Side-chain changes in a minibinder against bacterial dihydrofolate reductase

A methionine, on the loop that folds over the active site of bacterial dihydrofolate reductase, was the landmark of the surface addressed by this helical binder of 89 residues. The structures and binding effects described here were all computed rather than measured, and however plausible, they remain predictions.

Target sequence: MRIAMIAAMANNRVIGKDNKMPWHLPEDLRHFKAMTLGKPVVMGRKTFESIGRPLPGRHNIVISRQADLQIEGVTCVTSFEAAKRVAGDCEELVVIGGGQLYKQLLPQADRLYLTQINLDVDGDTFFPAWEDNEWQKTETQPSISADGLEYNFINLVKKC

Starting binder sequence: SKEEKLYKRMFKKYFKKLKKKFDKIVEKNIGNNFYFFFFFVYEIVVDSIEKEIELDEEELKIFLKVLAKEMKKLNKEYEKLFKELKKKR

Co-folded model of the target and the binder:
């Protein structure tokens, strides 16, 4: 089982401010769907509450310290180790946020699927910094949105 | 363009069907990260449209441009609603 993390960020690894994204990039939403569809997705409880419903076509797993948490259409667990067990025999498990979960799980991640958006914004939530000597870029896909926003889809693989 | 008008009508049609559910989610999520909320609109509304019509590469560019505009409008409308709901708390 590979552990992947997927995130979109502005400059300086900003992923949010006041529980919002300071950008509108449907190309990233399409990419997110393409990268996660048919895979188990793991998120923190606050991230699920922001989505409000399970993501269709994916096994939704929510990590919360509340052992008796039950959400229709969602598998609730109390640890990432339990999340891996309930994901079962899968090729790839994808962590979709939030910021504390990314920070906690980065040491265990095998793959990063990042969207780097060329936008300077203030933020209060960040994707964790990673070490360039531990991660190899395997694909970069620079583009400009239909609305003129510059962005880059970057895939990274953990170096052995 | 004719394509832009079509995609705008389709977006409004499918979003209208979900509006009551969407408004309830917004009310429950005061103070939460709104990013995944707009992602949810994309997953449901856009998926419905893509099942109804096939898009080539050029049509997809037009479709994504319309989506960016319509989602910006929704964000502005719901940001105002969030601010008003916060003041009441």
């Amino acid at each position: 089982m590979r552990i992947a993390m997927i995130a979109a960020m502005a400059n300086n690894r900003v992923i949010g401010k006041d529980n919002k994204m300071p950008w509108h990039l449907p190309e990233d939403l399409r990419h997110f769907k393409a990268m996660t569809l048919g895979k188990p997705v793991v998120m923190g409880r606050k991230t699920f509450e922001s989505i409000g419903r399970p993501l269709p076509g994916r096994h939704n797993i929510v990590i919360s310290r509340q052992a008796d948490l039950q959400i229709e259409g969602v598998t609730c667990v109390t640890s990432f180790e339990a999340a891996k067990r309930v994901a079962g025999d899968c090729e790839e498990l994808v962590v979709i946020g939030g910021g504390q979960l990314y920070k906690q799980l980065l040491p265990q991640a095998d793959r990063l699927y990042l969207t780097q958006i060329n936008l300077d914004v203030d933020g209060d939530t960040f994707f964790p910094a990673w070490e360039d000597n531990e991660w190899q870029k395997t694909e970069t896909q620079p583009s400009i949105s239909a609305d003129g926003l510059e962005y880059n889809f970057i895939n990274l693989v953990k170096k052995c | 363009s004719k394509e832009e008008k079509l995609y705008k009508r389709m977006f409004k049609k499918y979003f209208k069907k979900l509006k009551k559910k969407f408004d309830k989610i917004v009310e429950k999520n005061i103070g939460n990260n709104f990013y995944f909320f707009f992602f949810f609109v994309y997953e449901i509304v856009v998926d419905s449209i893509e099942k109804e019509i096939e898009l080539d590469e050029e049509e997809l560019k037009i479709f994504l441009k319309v989506l960016a505009k319509e989602m910006k409008k929704l964000n502005k409308e719901y940001e105002k609603l969030f601010k008003e709901l916060k003041k009441k708390r």

In the starting model, the binder's second helix ran past that methionine, Met21, and lay between the target's Leu29 to Lys33 stretch and its Thr47 to Arg53 stretch. The third helix covered target His24, Pro26 and Glu27. Each mutant was made from and compared with the working design, meaning the best design up to that point.

The first change modeled was Y42E, and it appeared to impair binding. Tyr42, on the binder's second helix, had rested against target Leu29 and Arg30. With glutamate there, the binder could not be placed reliably, so no new contacts could be read. An acid might seem a natural partner for Arg30, but the broad ring probably mattered more, since it could cover both the leucine and the nonpolar stem of the arginine. Tyr42 was kept.

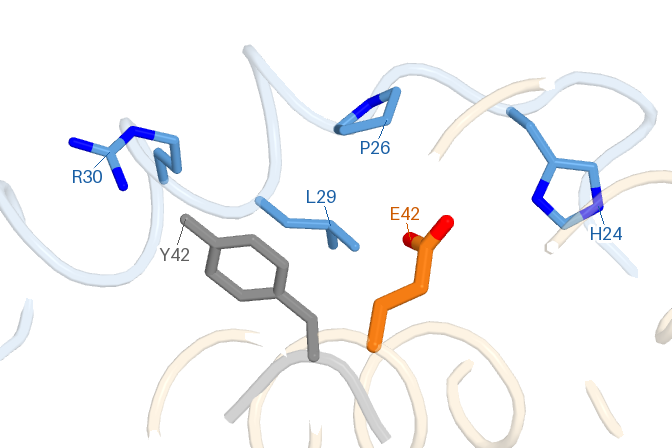
Y42E is shown with the old side chain in gray, the new one in orange, and target His24, Pro26, Leu29 and Arg30 in blue. In every panel, a dashed line is a polar contact in that particular model; the text goes by what most predictions agree on, which may be fewer bonds.

The E43I mutant looked, in the prediction, like a worse binder than the working design. Binder Glu43 had lain along target Lys33 and formed a salt bridge with target Arg58, whereas the mutant gave no trustworthy arrangement of the complex. Isoleucine cannot pair with a charge, and the likely cost was leaving this basic patch without its acid. The change was dropped.

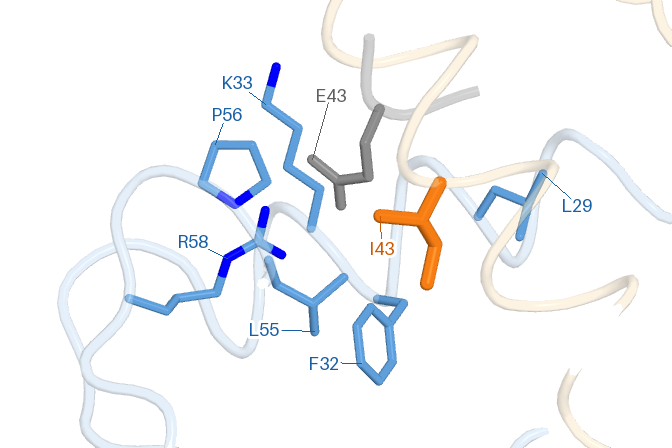
E43I is shown with target Phe32, Lys33, Leu55, Pro56 and Arg58.

I44L left the binder's predicted hold on the target about as it was. Ile44, on the second helix, had only grazed target Pro56, and leucine grazed target Arg53 instead. Trading one aliphatic shape for another presumably counted for little at the rim of the interface, and the working design retained Ile44.

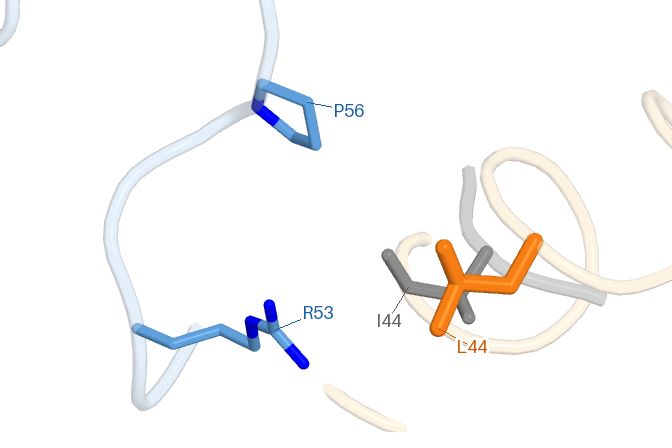
I44L is shown beside target Arg53 and Pro56.

The binder carrying N33D roughly matched the working design in computed binding. Asn33, in the loop leading into the second helix, had made a hydrogen bond from its backbone to target Ser50, while aspartate sat against target Asn19 instead. The two side chains are polar and nearly the same shape, which may be why the loop accepted either. The change was not carried forward.

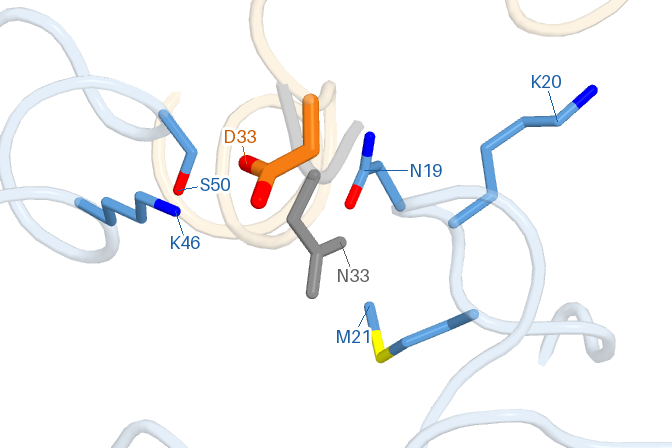
N33D is shown among target Asn19, Lys20, Met21, Lys46 and Ser50.

The complex with the L67M mutant was predicted to be about as tight as that with the working design. Leu67, on the binder's third helix, had pressed against target Pro26. Methionine only brushed the proline, and binder Phe36 lost its contact with target Ser50. These losses were apparently too minor to matter, and Leu67 stayed.

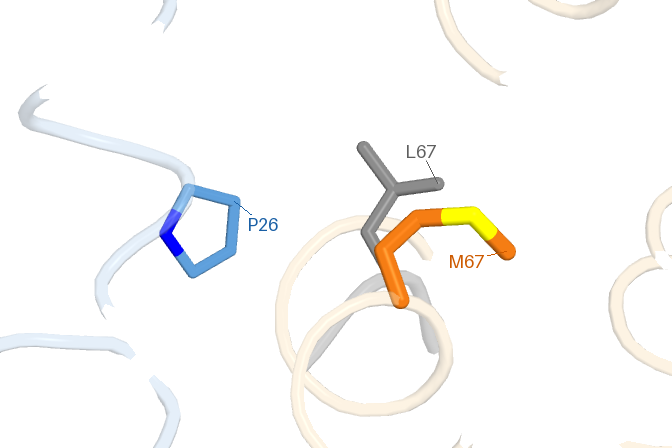
L67M is shown next to target Pro26.

Applied to this binder, N33L was predicted to be strongly detrimental to binding. Where Asn33 had tied the binder's loop to target Ser50, the leucine mutant had no dependable position on the target. That hydrogen bond alone was an unlikely explanation, because aspartate had given it up without penalty. More probably the turn needed a small polar residue, as asparagine and aspartate both suit tight turns and helix starts better than leucine does. Asn33 remained.

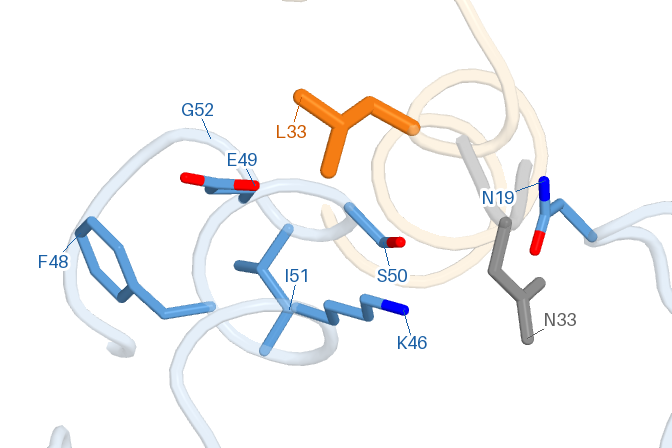
N33L is shown overlaid on the working design's pose, with target Asn19, Lys46, Glu49, Ser50 and Ile51.

Next to be modeled was F39I, which appeared to enhance binding greatly. Phe39, on the second helix, had touched target Leu29 and Phe32, and isoleucine kept only Phe32. New contacts formed elsewhere, however: binder Lys21 met target Arg53, binder Asn29 met target Glu49, and the backbone of binder Asn32 hydrogen-bonded to target Asn19. The ring may have been propping the two proteins apart, so that a smaller hydrophobic residue let the binder settle closer. F39I became part of the working design.

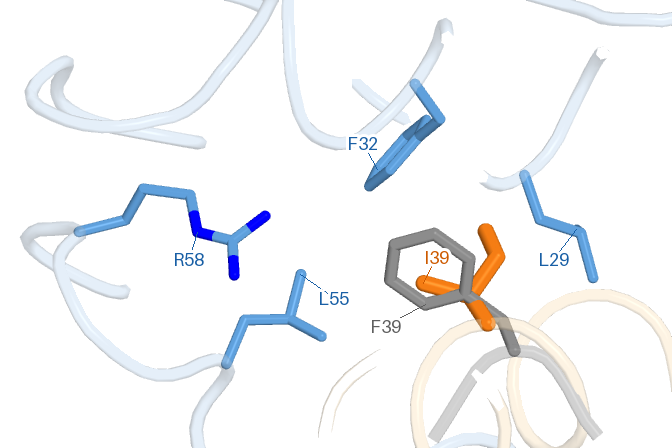
F39I is shown with target Leu29, Phe32, Leu55 and Arg58.

The F36L mutant looked like a far worse binder in the model than the working design. Binder Phe36 had sat in a pocket lined by target Thr47, Ser50, Ile51 and Ile96, of which leucine reached only Thr47 and Ile51. The backbone hydrogen bonds from binder Gly31 and Asn32 to target Asn19 also disappeared. Although just one helical turn from position 39, this site seemed to need the full length and breadth of the ring. Phe36 was retained.

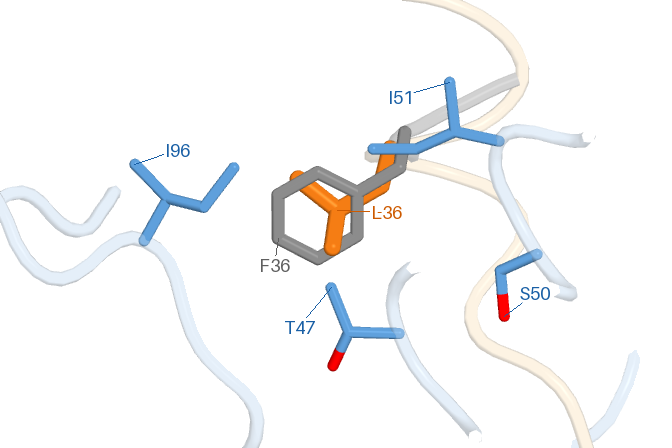
F36L is shown amid target Thr47, Ser50, Ile51 and Ile96.

N32D left the computed grip on the target essentially unchanged. Asn32, in the binder's loop, had touched target Ser50 and bonded through its backbone to target Asn19. Aspartate made a backbone-to-backbone hydrogen bond with Asn19, while binder Gly31 lost its own bond to that residue. The loop seemed to adjust without profiting from the added charge, and the change was set aside.

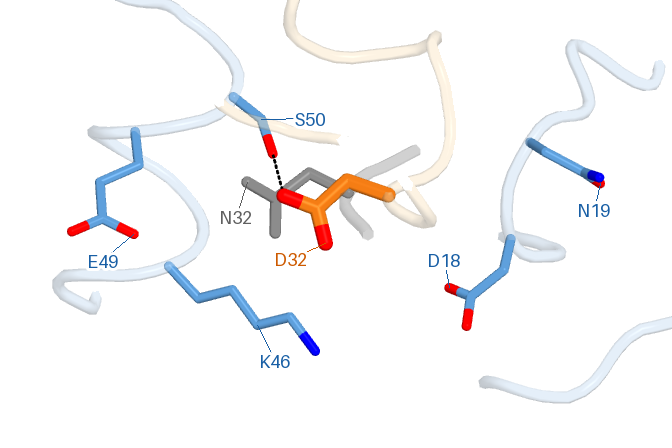
N32D is shown with target Asp18, Asn19, Lys46, Glu49 and Ser50.

With F82I, the binder outperformed the working design in predicted binding. Position 82, late in the third helix, lay against target Asn19 with either side chain, and the differences arose elsewhere. Binder Asn32 gained a hydrogen bond to target Ser50 and lost a backbone bond to Asn19, binder Asn33 reached target Gly16, and binder Phe37 lost its backbone bond with Ser50. The smaller residue may have let the nearby loop reseat, but this mix of gains and losses did not clearly explain the result. F82I joined F39I in the working design.

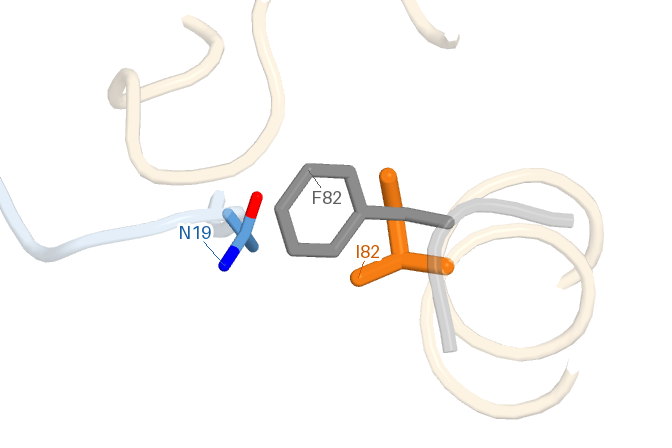
F82I is shown beside target Asn19.

The F34M mutant was expected to bind the target about as tightly as the working design did. At the start of the second helix, phenylalanine and methionine both lay across target Asn19, Lys20 and Met21, and both made a main-chain hydrogen bond with the Lys20 backbone. A flexible nonpolar chain apparently covered this loop as well as a ring did. Phe34 stayed in place.

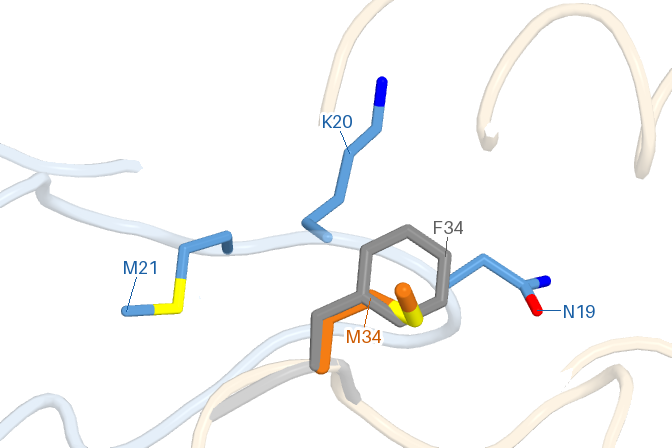
F34M is shown with target Asn19, Lys20 and Met21.

Introduced into the working design, Y35D was predicted to be highly damaging to binding. Binder Tyr35 had reached in among target Ala8, Met21, Trp23 and Leu29 and hydrogen-bonded to target Asp28. Aspartate touched only Met21. Binder Asn32 also lost its bonds to target Asn19 and Ser50, and binder Asn33 left target Gly16, although binder Phe37 regained its backbone bond with Ser50. The short acid probably left a largely nonpolar cavity empty while bringing a like charge toward Asp28. The change was rejected.

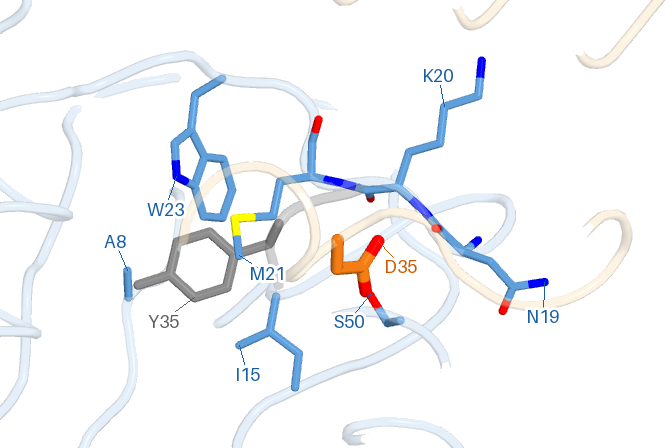
Y35D is shown among target Ala8, Ile15, Asn19, Met21 and Trp23.

When K72E was modeled, it appeared to leave binding largely unaffected. Lys72, on the binder's third helix, had leaned on target His24, and glutamate did the same. A salt bridge from Lys72 to target Asp147, present in the starting model, was already absent from the working design, which may explain why reversing the charge mattered so little. Lys72 was kept.

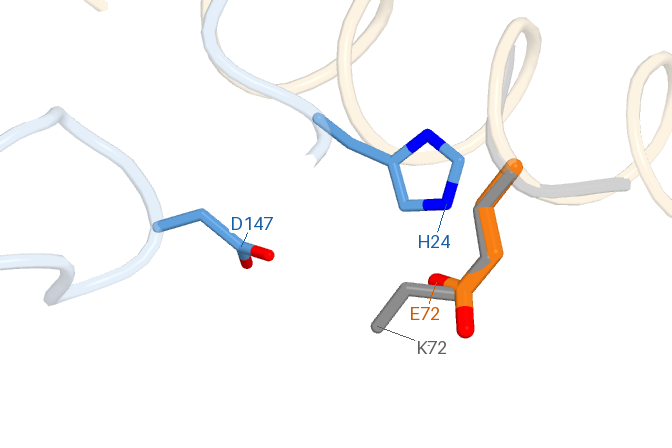
K72E is shown with target His24 and Asp147.

The N32I mutant looked, by prediction, like a better binder than the working design. Binder Asn32 had contacted target Lys46 and Ser50, with hydrogen bonds to Ser50 and the Asn19 backbone, whereas isoleucine simply rested on Ser50. Binder Asn33 exchanged its contact with target Gly16 for a backbone bond to Ser50, and binder Tyr42 reached target Pro26. Binder Asn29 and Gly31 lost contacts with target Glu49 and Asn19, respectively. Since aspartate had been neutral here, the branched nonpolar side chain may have steadied a more favorable loop shape, though the contacts alone did not settle this. N32I was carried forward.

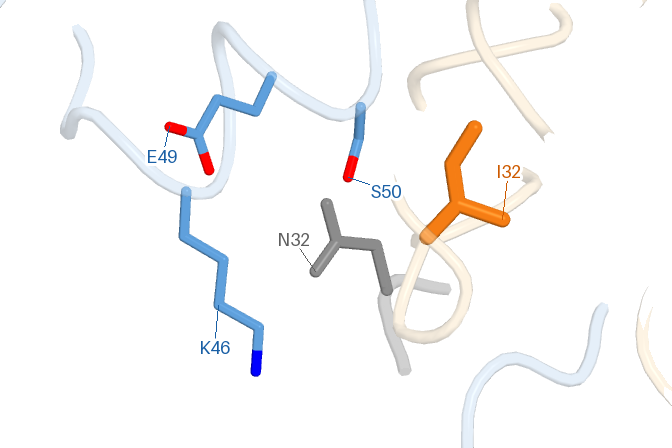
N32I is shown with target Lys46, Glu49 and Ser50.

D47S left the modeled hold on the target much as before. Asp47, toward the end of the second helix, had formed a salt bridge with target Lys33, which serine scarcely reached. Ion pairs at the edge of an interface often contribute little because water competes for both partners, and that may have applied here. The working design kept Asp47.

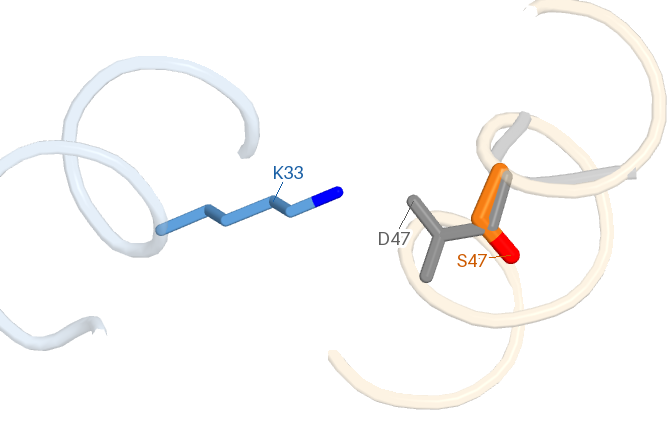
D47S is shown next to target Lys33.

The binder bearing F38Y was on a par with the working design in predicted binding. Either ring at this second-helix position lay against target Met21. Binder Phe34 gained a contact with target Lys20 and binder Tyr35 gained one with target Trp23, while binder Tyr42 drew away from target Pro26. The extra hydroxyl seemed to be accommodated without benefit, and the change was not adopted.

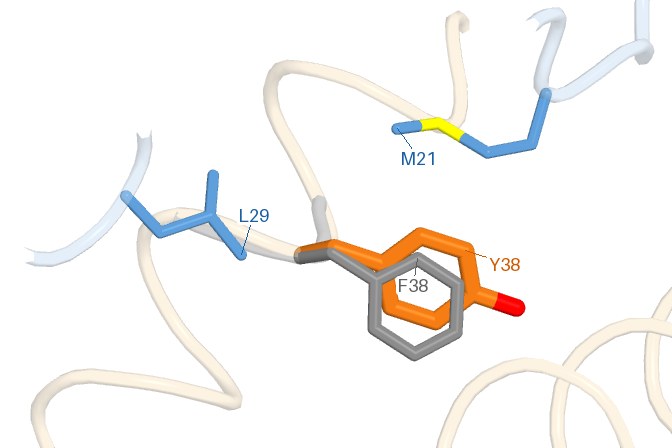
F38Y is shown with target Met21 and Leu29.

The best design overall carried N32I, F39I and F82I. It was predicted to bind far better than the starting design, and its interface was modeled with confidence.

Final binder sequence: SKEEKLYKRMFKKYFKKLKKKFDKIVEKNIGINFYFFFIFVYEIVVDSIEKEIELDEEELKIFLKVLAKEMKKLNKEYEKLIKELKKKR

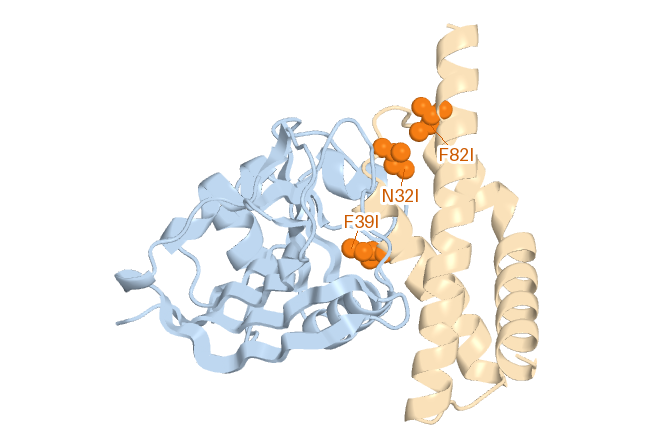
The whole final complex is shown with the target in pale blue, the binder in pale orange, and the side chains that differ from the start as orange spheres.

Taken together, the predictions favored a binder anchored by its second helix. They called for tyrosine at position 35 to reach past target Leu29 to Asp28, and phenylalanine at 36 to fill the pocket by target Thr47, Ile51 and Ile96. They also favored tyrosine at 42 over target Leu29 and Arg30, and glutamate at 43 facing target Lys33 and Arg58. Bulk was not rewarded everywhere, since isoleucine was preferred to phenylalanine at 82 and, by a wide margin, at 39. In the loop beside target Ser50, the preference was for isoleucine at 32 followed by a small polar residue at 33. Binder positions 34, 38, 44, 47, 67 and 72 each tolerated the alternative tried. The changes to avoid, on these predictions, were an acid in place of the tyrosine at 35 or 42, a smaller aliphatic residue at 36, a nonpolar residue in place of the acid at 43, and leucine at 33.